Swap by swap: a nanobody against a DUF6894 protein

The target was a DUF6894 domain-containing protein from Hyphomicrobiales.

Target sequence, possibly a single domain of the protein: MPRYFFNLNLEGEVVPDLEGQDFRDADEAWEATLAMARNLMQTEFSRPVNWTACYFQVTDEAGDIVHEFPFVEAINLSHPMH

Starting nanobody, numbered sequentially along the chain: QVQLVESGGGLVQAGDSLRLSCAASGRYFSLFAMGWFRQALGKEREFVAVISSSGGSTYYTDSVKGRFTISRDNAKNTVYLQMNSLKPEDTAVYYCARYKSLNMGDYTRPENYNYWGQGTQVTVSS

In silico complex, binder last:
Amino acid sequence: MPRYFFNLNLEGEVVPDLEGQDFRDADEAWEATLAMARNLMQTEFSRPVNWTACYFQVTDEAGDIVHEFPFVEAINLSHPMH
Amino acid sequence: QVQLVESGGGLVQAGDSLRLSCAASGRYFSLFAMGWFRQALGKEREFVAVISSSGGSTYYTDSVKGRFTISRDNAKNTVYLQMNSLKPEDTAVYYCARYKSLNMGDYTRPENYNYWGQGTQVTVSS
């Protein structure tokens, strides 16, 4: 299975994923990105983090960018009015 | 940009205690694990202790287990190392470091930390 690295950008500071995770394909990795963003925002709710300036940059083993995922997209996709 | 500043080092006798502090700048302190490393003269920098971002998990090198306690106060952006029952072998420069990823992998490797303090000297005489 391909391995993907979920690198975090915090207002320009890159926080690399040192371990990575294996997924079937890039679509599954994208779903995992959404879940990670939601979980991180929920876990850190009481902390002074500016999530509007944060995003994931997901890469493969070659270091190529597979997708970028702004944290605000996790809010939009999970809007509770559905 | 993150700055780390250690304090609390000094010259003590074997059996004494010291408490080291590390003050961190920046608004993302609470997201990262923090570690203490030490370097004795003529030796490589070695892992001492690490604490998870929440403070819920702590890990120590074997030679300090039961004597050293790592803790953190996220409201003050500070990590501590309480060092009890000090031995001459604990003599070193102690460095505070921030883990470079949110997921702790091999936390004993200095290469996995991307911000370092200038260090504080601890000297334990017999």
């Amino acid at each position: 299975m391909p391995r993907y690295f979920f690198n975090l950008n915090l207002e320009g500071e890159v926080v690399p994923d040192l371990e990575g995770q294996d997924f079937r394909d890039a679509d599954e990795a994208w779903e995992a990105t959404l879940a990670m963003a939601r979980n991180l925002m929920q876990t850190e709710f009481s902390r002074p983090v500016n999530w509007t300036a944060c995003y994931f940059q997901v890469t493969d083993e070659a270091g190529d960018i597979v997708h970028e995922f702004p944290f605000v997209e996790a809010i939009n996709l999970s809007h509770p009015m559905h | 940009q993150v700055q780390l500043v250690e304090s609390g080092g000094g010259l003590v006798q074997a059996g004494d205690s010291l408490r080291l502090s590390c003050a961190a700048s920046g608004r993302y302190f609470s997201l990262f694990a923090m570690g203490w490393f030490r370097q004795a003269l003529g030796k490589e920098r070695e892992f001492v202790a690490v604490i998870s971002s929440s403070g819920g998990s702590t890990y120590y090198t074997d030679s300090v287990k039961g004597r050293f306690t790592i803790s953190r106060d996220n409201a003050k952006n500070t990590v501590y190392l309480q060092m009890n029952s000090l031995k001459p072998e604990d003599t070193a420069v102690y460095y505070c470091a921030r883990y470079k990823s949110l997921n702790m992998g091999d936390y004993t490797r200095p290469e996995n930390y991307n911000y370092w303090g200038q260090g504080t000297q601890v000297t334990v005489s017999s």

Every structure and binding outcome here is a computer prediction, not a measurement.

The first mutant was Y28F, which removed the hydroxyl from the binder's Tyr28 in CDR1. The starting design had no reliable docked position, so the tyrosine had no known partners. The binder bearing Y28F was predicted to stick to the target about as well as the start. It still could not be placed with confidence, and the starting design remained the incumbent.

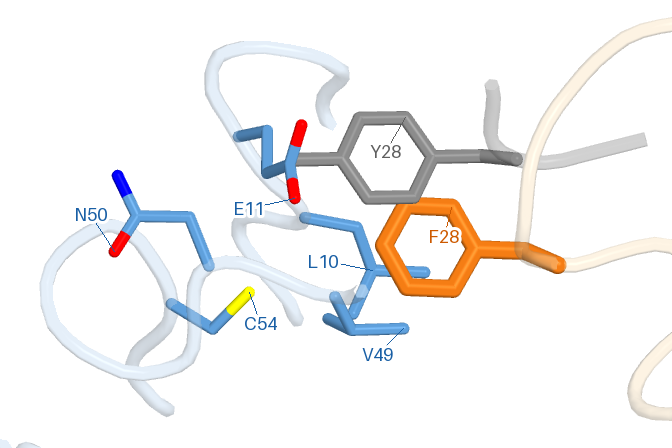
Y28F near the target's Leu10, Glu11 and Val49, with the old side chain in gray, the new one in orange and target residues in blue. These views use one predicted model apiece and draw its polar contacts as dashes; some don't hold up in repeat predictions, and the text doesn't count them.

R27K+Y28F paired that swap with a change to the neighboring Arg27, which likewise had no contacts to go on. Predicted affinity went up sharply, and this mutant became the incumbent. The nanobody now had a definite position. Its Lys27 lay against the target's Glu11, forming a salt bridge with it, and hydrogen bonded to the backbone of the target's Pro48. The binder's Phe28 rested on the target's Leu10, Glu11 and Val49. Since Y28F alone had made no difference, R27K tipped the balance, although it may have needed the phenylalanine beside it. Arginine is positive too, so the lysine's smaller tip perhaps fitted better.

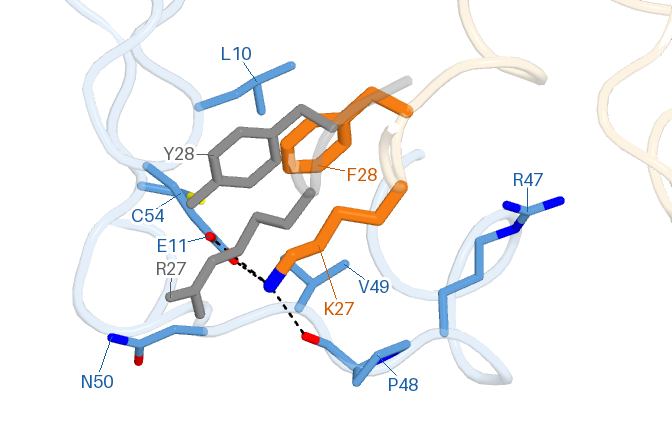
R27K+Y28F with the target's Leu10, Glu11, Arg47, Pro48 and Val49.

F32L replaced the CDR1 ring that sat against the target's Val15. This variant's predicted affinity decreased steeply, and the swap was dropped. The model could no longer settle on a docked position. Leucine is also hydrophobic, which suggests that the size or flat shape of the ring mattered, either for covering the valine or for supporting the binder's own loops.

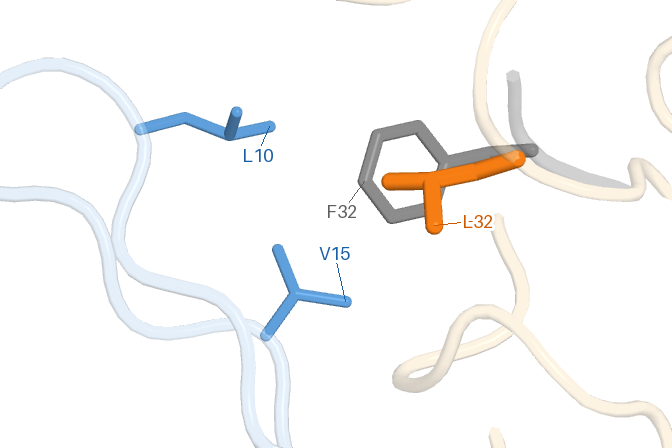
F32L beside the target's Leu10 and Val15.

M104K put a positive charge in CDR3, where the binder's Met104 only grazed the target's Glu19. The swap had essentially no effect on predicted binding, and the incumbent stayed. Lys104 also just brushed the glutamate and formed no salt bridge, probably because this position sat at the rim. Nearby, the binder's Tyr99 settled on the target's Leu18, and its Asn103 hydrogen bonded to the target's Asp17 and Leu18 backbone, without any net benefit.

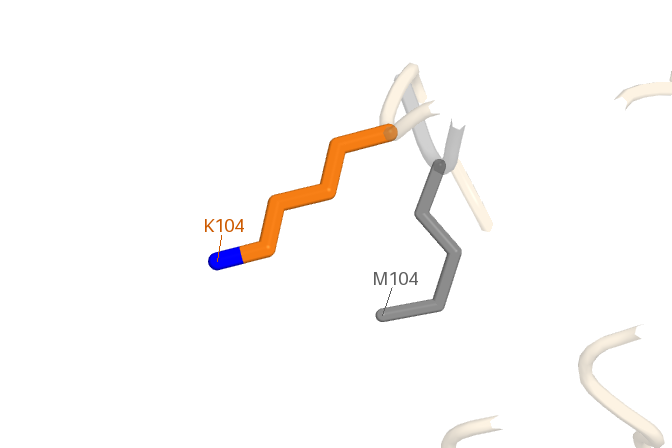
M104K, with no target residue near enough to be drawn.

F28Q exchanged the ring lying on the target's Leu10, Glu11 and Val49 for a polar amide. The computed verdict was that it destabilized binding, so Phe28 was retained. The nanobody shifted, and its Gln28 ended up hydrogen bonding to the target's Glu13 and leaning on Val15. The binder's Ser30 and Leu31 rearranged their contacts, and Lys27 stopped packing against the target's Glu11. Glutamine was likely a poor cover for the leucine and valine that the ring had shielded from water.

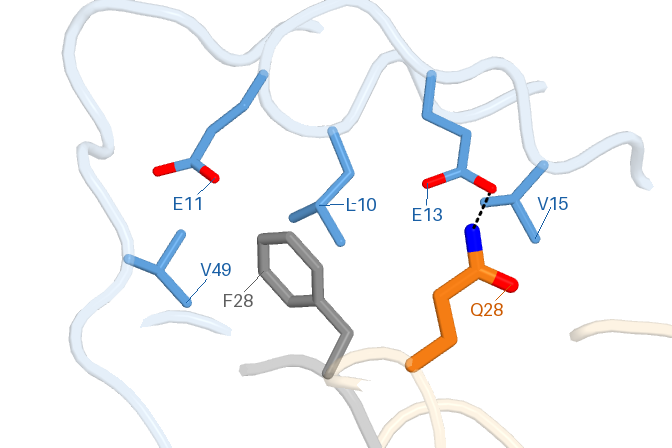
F28Q among the target's Leu10, Glu11, Glu13, Val15 and Val49.

L31R changed a CDR1 leucine that touched the target's helical Leu40 and loop residue Glu44. The modeled complex suggested that binding was about unchanged, and the swap was not adopted. Arg31 lay along the target's Leu40, Thr43 and Phe45 and hydrogen bonded to the threonine. The binder picked up some packing on the target's Phe45 and Leu18, but lost hydrogen bonds to Glu44 and Arg47. Arginine's long hydrocarbon stem could plausibly stand in for leucine, with the other gains and losses canceling out.

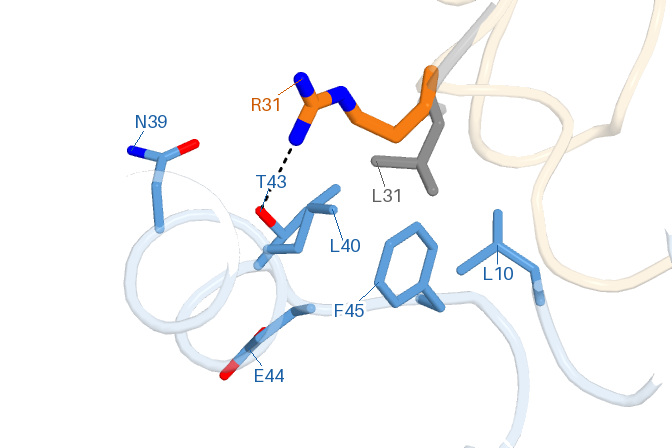
L31R against the target's Leu40, Thr43, Glu44 and Phe45.

M104N returned to the methionine at the fringe of the target's Glu19, this time with a short, neutral side chain. The binder bearing it was expected to hold the target as well as the incumbent, which kept its place. Asn104 hardly reached the glutamate either, though the binder's Tyr99 again met the target's Leu18 and its Asn103 again bonded to Asp17. With methionine, lysine and asparagine all faring alike, side chain 104 seemed to contribute little.

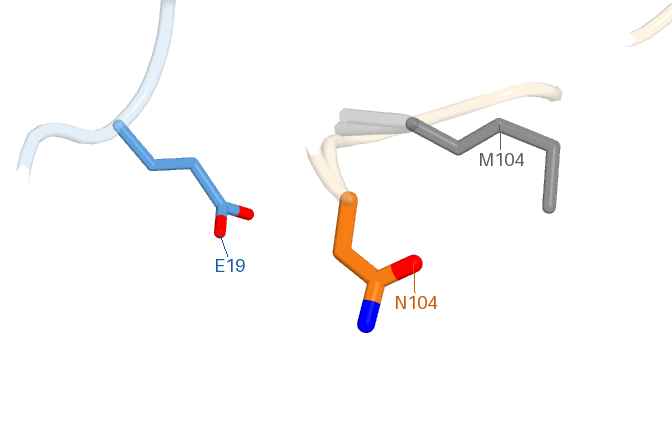
M104N near the target's Glu19.

S30I put a branched hydrophobic group in place of a CDR1 serine that hydrogen bonded to the target's Glu44. Predicted affinity rose by a wide margin, making R27K+Y28F+S30I the incumbent. Ile30 packed against the target's Phe45, and so did the binder's Phe28 and Leu31, while Lys27 came to rest on the target's Arg47. The serine's hydrogen bond went, as did those from the binder's Asn74 and Asn77 to that arginine. Enclosing an aromatic ring in a hydrophobic cluster was apparently worth more than these polar links, for which water can readily compete.

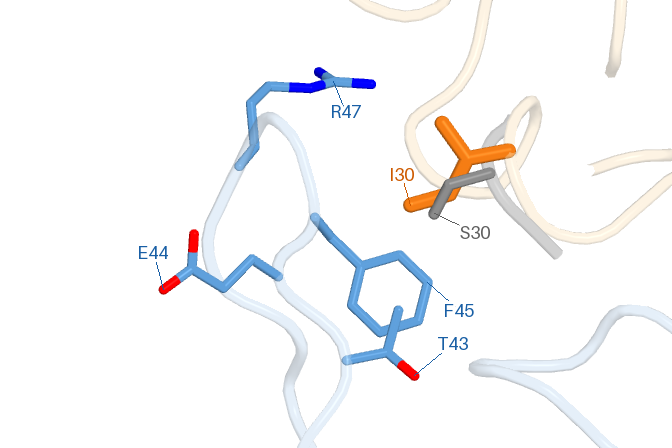
S30I alongside the target's Thr43, Glu44, Phe45 and Arg47.

D106G removed an acidic CDR3 side chain that had no lasting contact with the target. The variant's predicted affinity increased, and the swap was carried forward into the incumbent. Gly106 did not engage the target either, but the binder's Asn103 now packed on the target's Glu19, and its Ile30 on Thr43. The effect was presumably indirect. Glycine may have let the loop bend more comfortably, or shedding a negative charge may have eased the approach to the target's Asp17 and Glu19.

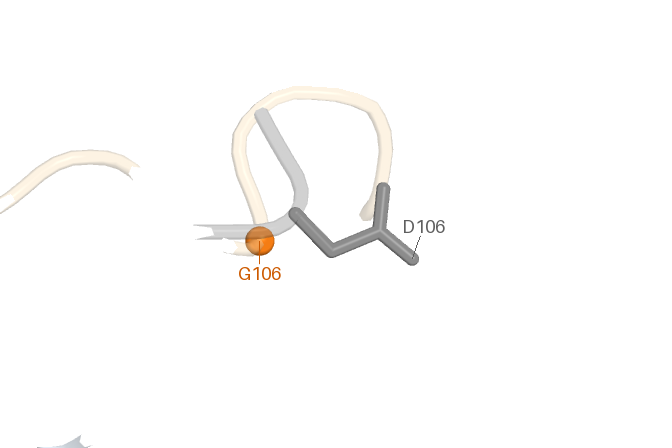
D106G, with no target residue within drawing range.

Y99D introduced an acid at the CDR3 tyrosine, which in the incumbent lay against the target's Leu18. The prediction was strongly unfavorable for binding, and the tyrosine stayed. Asp99 made no persistent contact with the target. The binder's Ser101 also lost its hydrogen bond to the backbone of the target's Pro16, and its Asn103 and Lys27 lost their packing on Glu19 and Arg47, respectively. A short, charged side chain could hardly replace a ring over a leucine, and the damage seemed to spread along the loop.

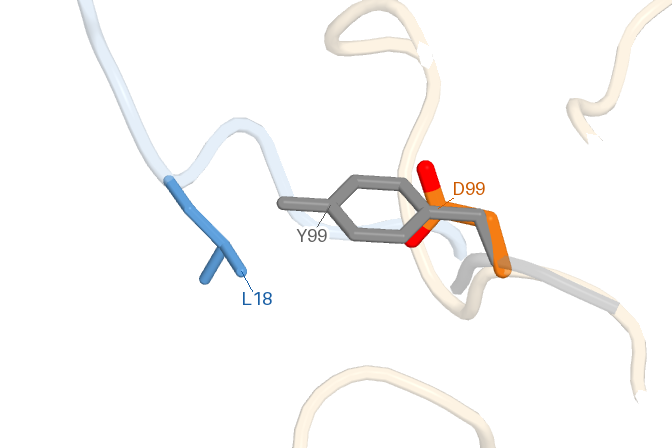
Y99D next to the target's Leu18.

N103F replaced the binder's asparagine that hydrogen bonded to the target's Asp17 and packed on Glu19. It was judged highly destabilizing for the modeled interaction and was discarded. Phe103 leaned on Asp17 but could not hydrogen bond to it, and its packing on Glu19 was gone. The binder's Lys27 gained packing on the target's Glu11, which did not compensate. A nonpolar ring was probably a poor neighbor for a carboxylate that had lost its partner.

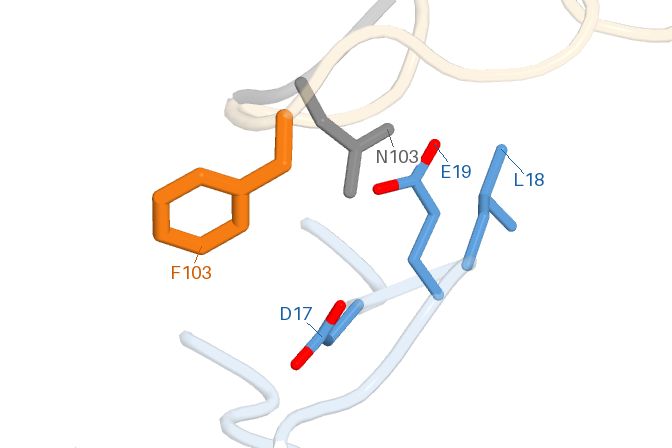
N103F facing the target's Asp17, Leu18 and Glu19.

N103V put a much smaller hydrophobic residue at the same spot by the target's Asp17 and Glu19. The modeled complex suggested that it loosened binding greatly, so Asn103 remained. Val103 made only glancing contact with Glu19 and no bond to Asp17. Valine is close to asparagine in size, so bulk alone was unlikely to explain both results. The missing polar amide was the more likely common cause.

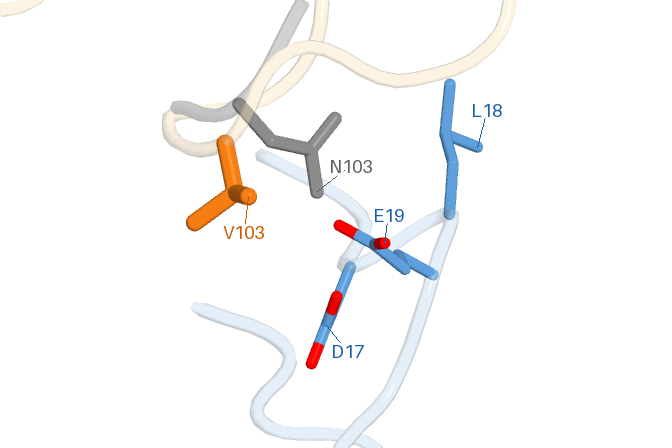
N103V facing the target's Asp17, Leu18 and Glu19.

K100A trimmed a CDR3 lysine that lay across the target's Pro16 and Leu18. The binder bearing K100A was predicted to stick about as well as the incumbent, which was kept. Ala100 only skimmed the target's Val15 and Pro16. The lysine's packing thus appeared dispensable, perhaps because the binder's Tyr99 and Ser101 also covered Leu18. A residue could sit in the interface without carrying much of it.

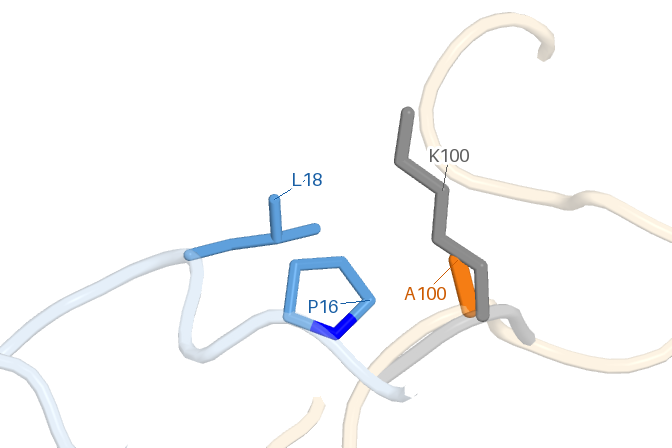
K100A by the target's Pro16 and Leu18.

F28K+N103I altered both CDR1 and CDR3. The binder's Phe28 had been nestled among the target's Leu10, Glu11, Phe45 and Val49, while Asn103 engaged Asp17 and Glu19. Predicted affinity fell a long way, and neither swap was kept. No trustworthy docked position remained. The loss could not be divided between the swaps, though both echoed earlier setbacks: a polar residue at 28 and a hydrophobic one at 103.

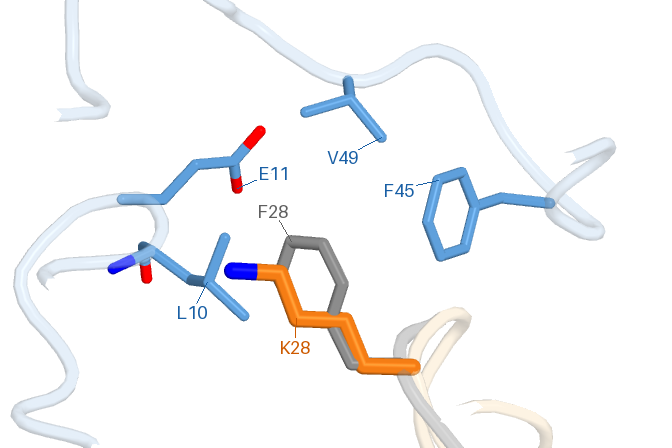
F28K overlaid on the incumbent's docked position, with the target's Leu10, Glu11, Phe45 and Val49.

N103V+G105R combined the valine swap at the Asp17-bonding asparagine with a change to the binder's Gly105, whose backbone hydrogen bonded to the target's Glu19. This variant's predicted affinity decreased markedly, leaving the incumbent in place. Val103 packed on Glu19, but the glycine's bond was gone and Arg105 sat near the target's like-charged Arg3. The binder's Asn112 left the target's Leu18, and its Tyr115 lost a hydrogen bond to Glu13. N103V had been very costly by itself, so G105R offered no rescue, and any harm of its own remained uncertain.

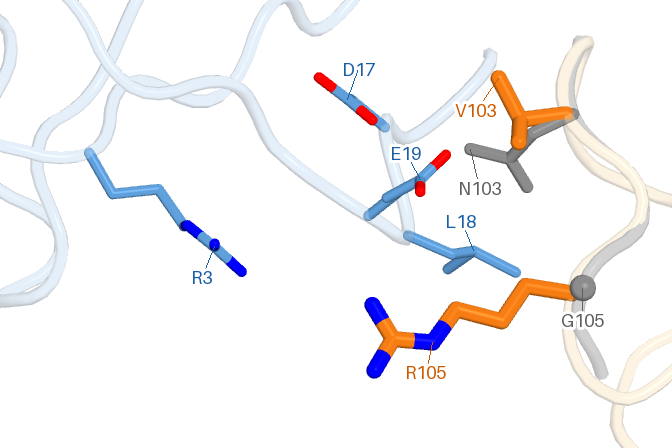
N103V+G105R with the target's Arg3, Asp17, Leu18 and Glu19.

F32L came up again, now on an incumbent that included Ile30 and Gly106, with the binder's Phe32 still against the target's Val15. The swap was very unfavorable for predicted binding and was set aside. As before, the model found no dependable placement. The gains made elsewhere had evidently not made this ring expendable.

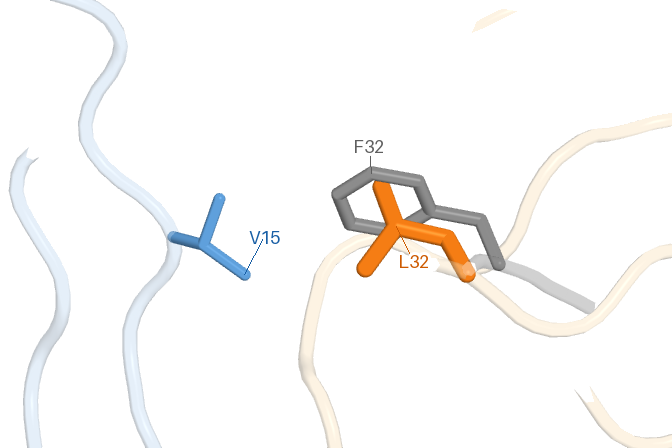
F32L beside the target's Val15.

I30T+N114S changed the binder's Ile30, which packed on the target's Thr43 and Phe45, and its Asn114, which scarcely reached the target's Glu13. The pair was computed to be strongly destabilizing for binding, and the incumbent stood. Ser114 had no stable contact. Thr30 hydrogen bonded to the target's Glu44, as serine once had, and the binder's Phe28 and Leu31 both let go of the target's Phe45. This resembled S30I in reverse, making I30T the likelier cause, although the swaps were not tested separately.

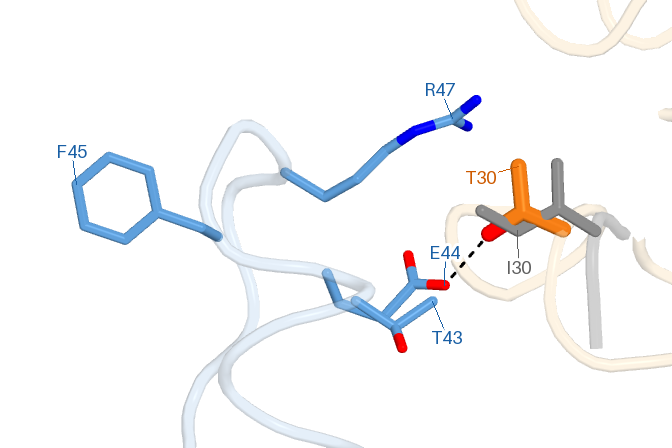
I30T alongside the target's Thr43, Glu44, Phe45 and Arg47.

The best design overall was R27K+Y28F+S30I+D106G. It had a confidently modeled interface and was predicted to bind far better than the start.

Final nanobody: QVQLVESGGGLVQAGDSLRLSCAASGKFFILFAMGWFRQALGKEREFVAVISSSGGSTYYTDSVKGRFTISRDNAKNTVYLQMNSLKPEDTAVYYCARYKSLNMGGYTRPENYNYWGQGTQVTVSS

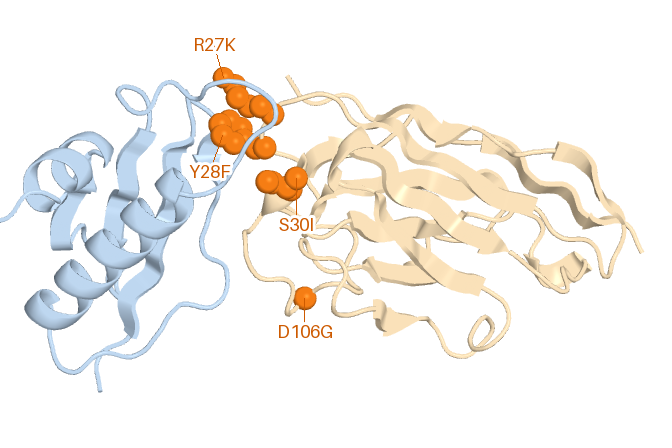
The whole final complex, with the target in pale blue, the binder in pale orange and the side chains that differ from the start as orange spheres.

For this target, the predictions favored a mostly hydrophobic CDR1 with a positive charge at its edge. That meant the binder's Lys27 paired with the target's Glu11, Phe28 over Leu10 and Val49, Ile30 joining Phe28 and Leu31 around the target's Phe45, and Phe32 on Val15. In CDR3 they favored Tyr99 on the target's Leu18, the amide of Asn103 bonded to Asp17, and glycine over aspartate at 106. The final model also had the binder's Arg98 and Tyr115 engaging the target's Glu13, and Leu102 on Leu8 and Val15, though none of those positions was varied.

Binder positions 31, 100 and 104 tolerated the swaps tried. The predictions argued against polar residues at 28 and 30, leucine at 32, aspartate at 99 and hydrophobic residues at 103. They generally favored covering the target's hydrophobic side chains, even at the expense of some hydrogen bonds, while keeping polar partners for its Glu11 and Asp17.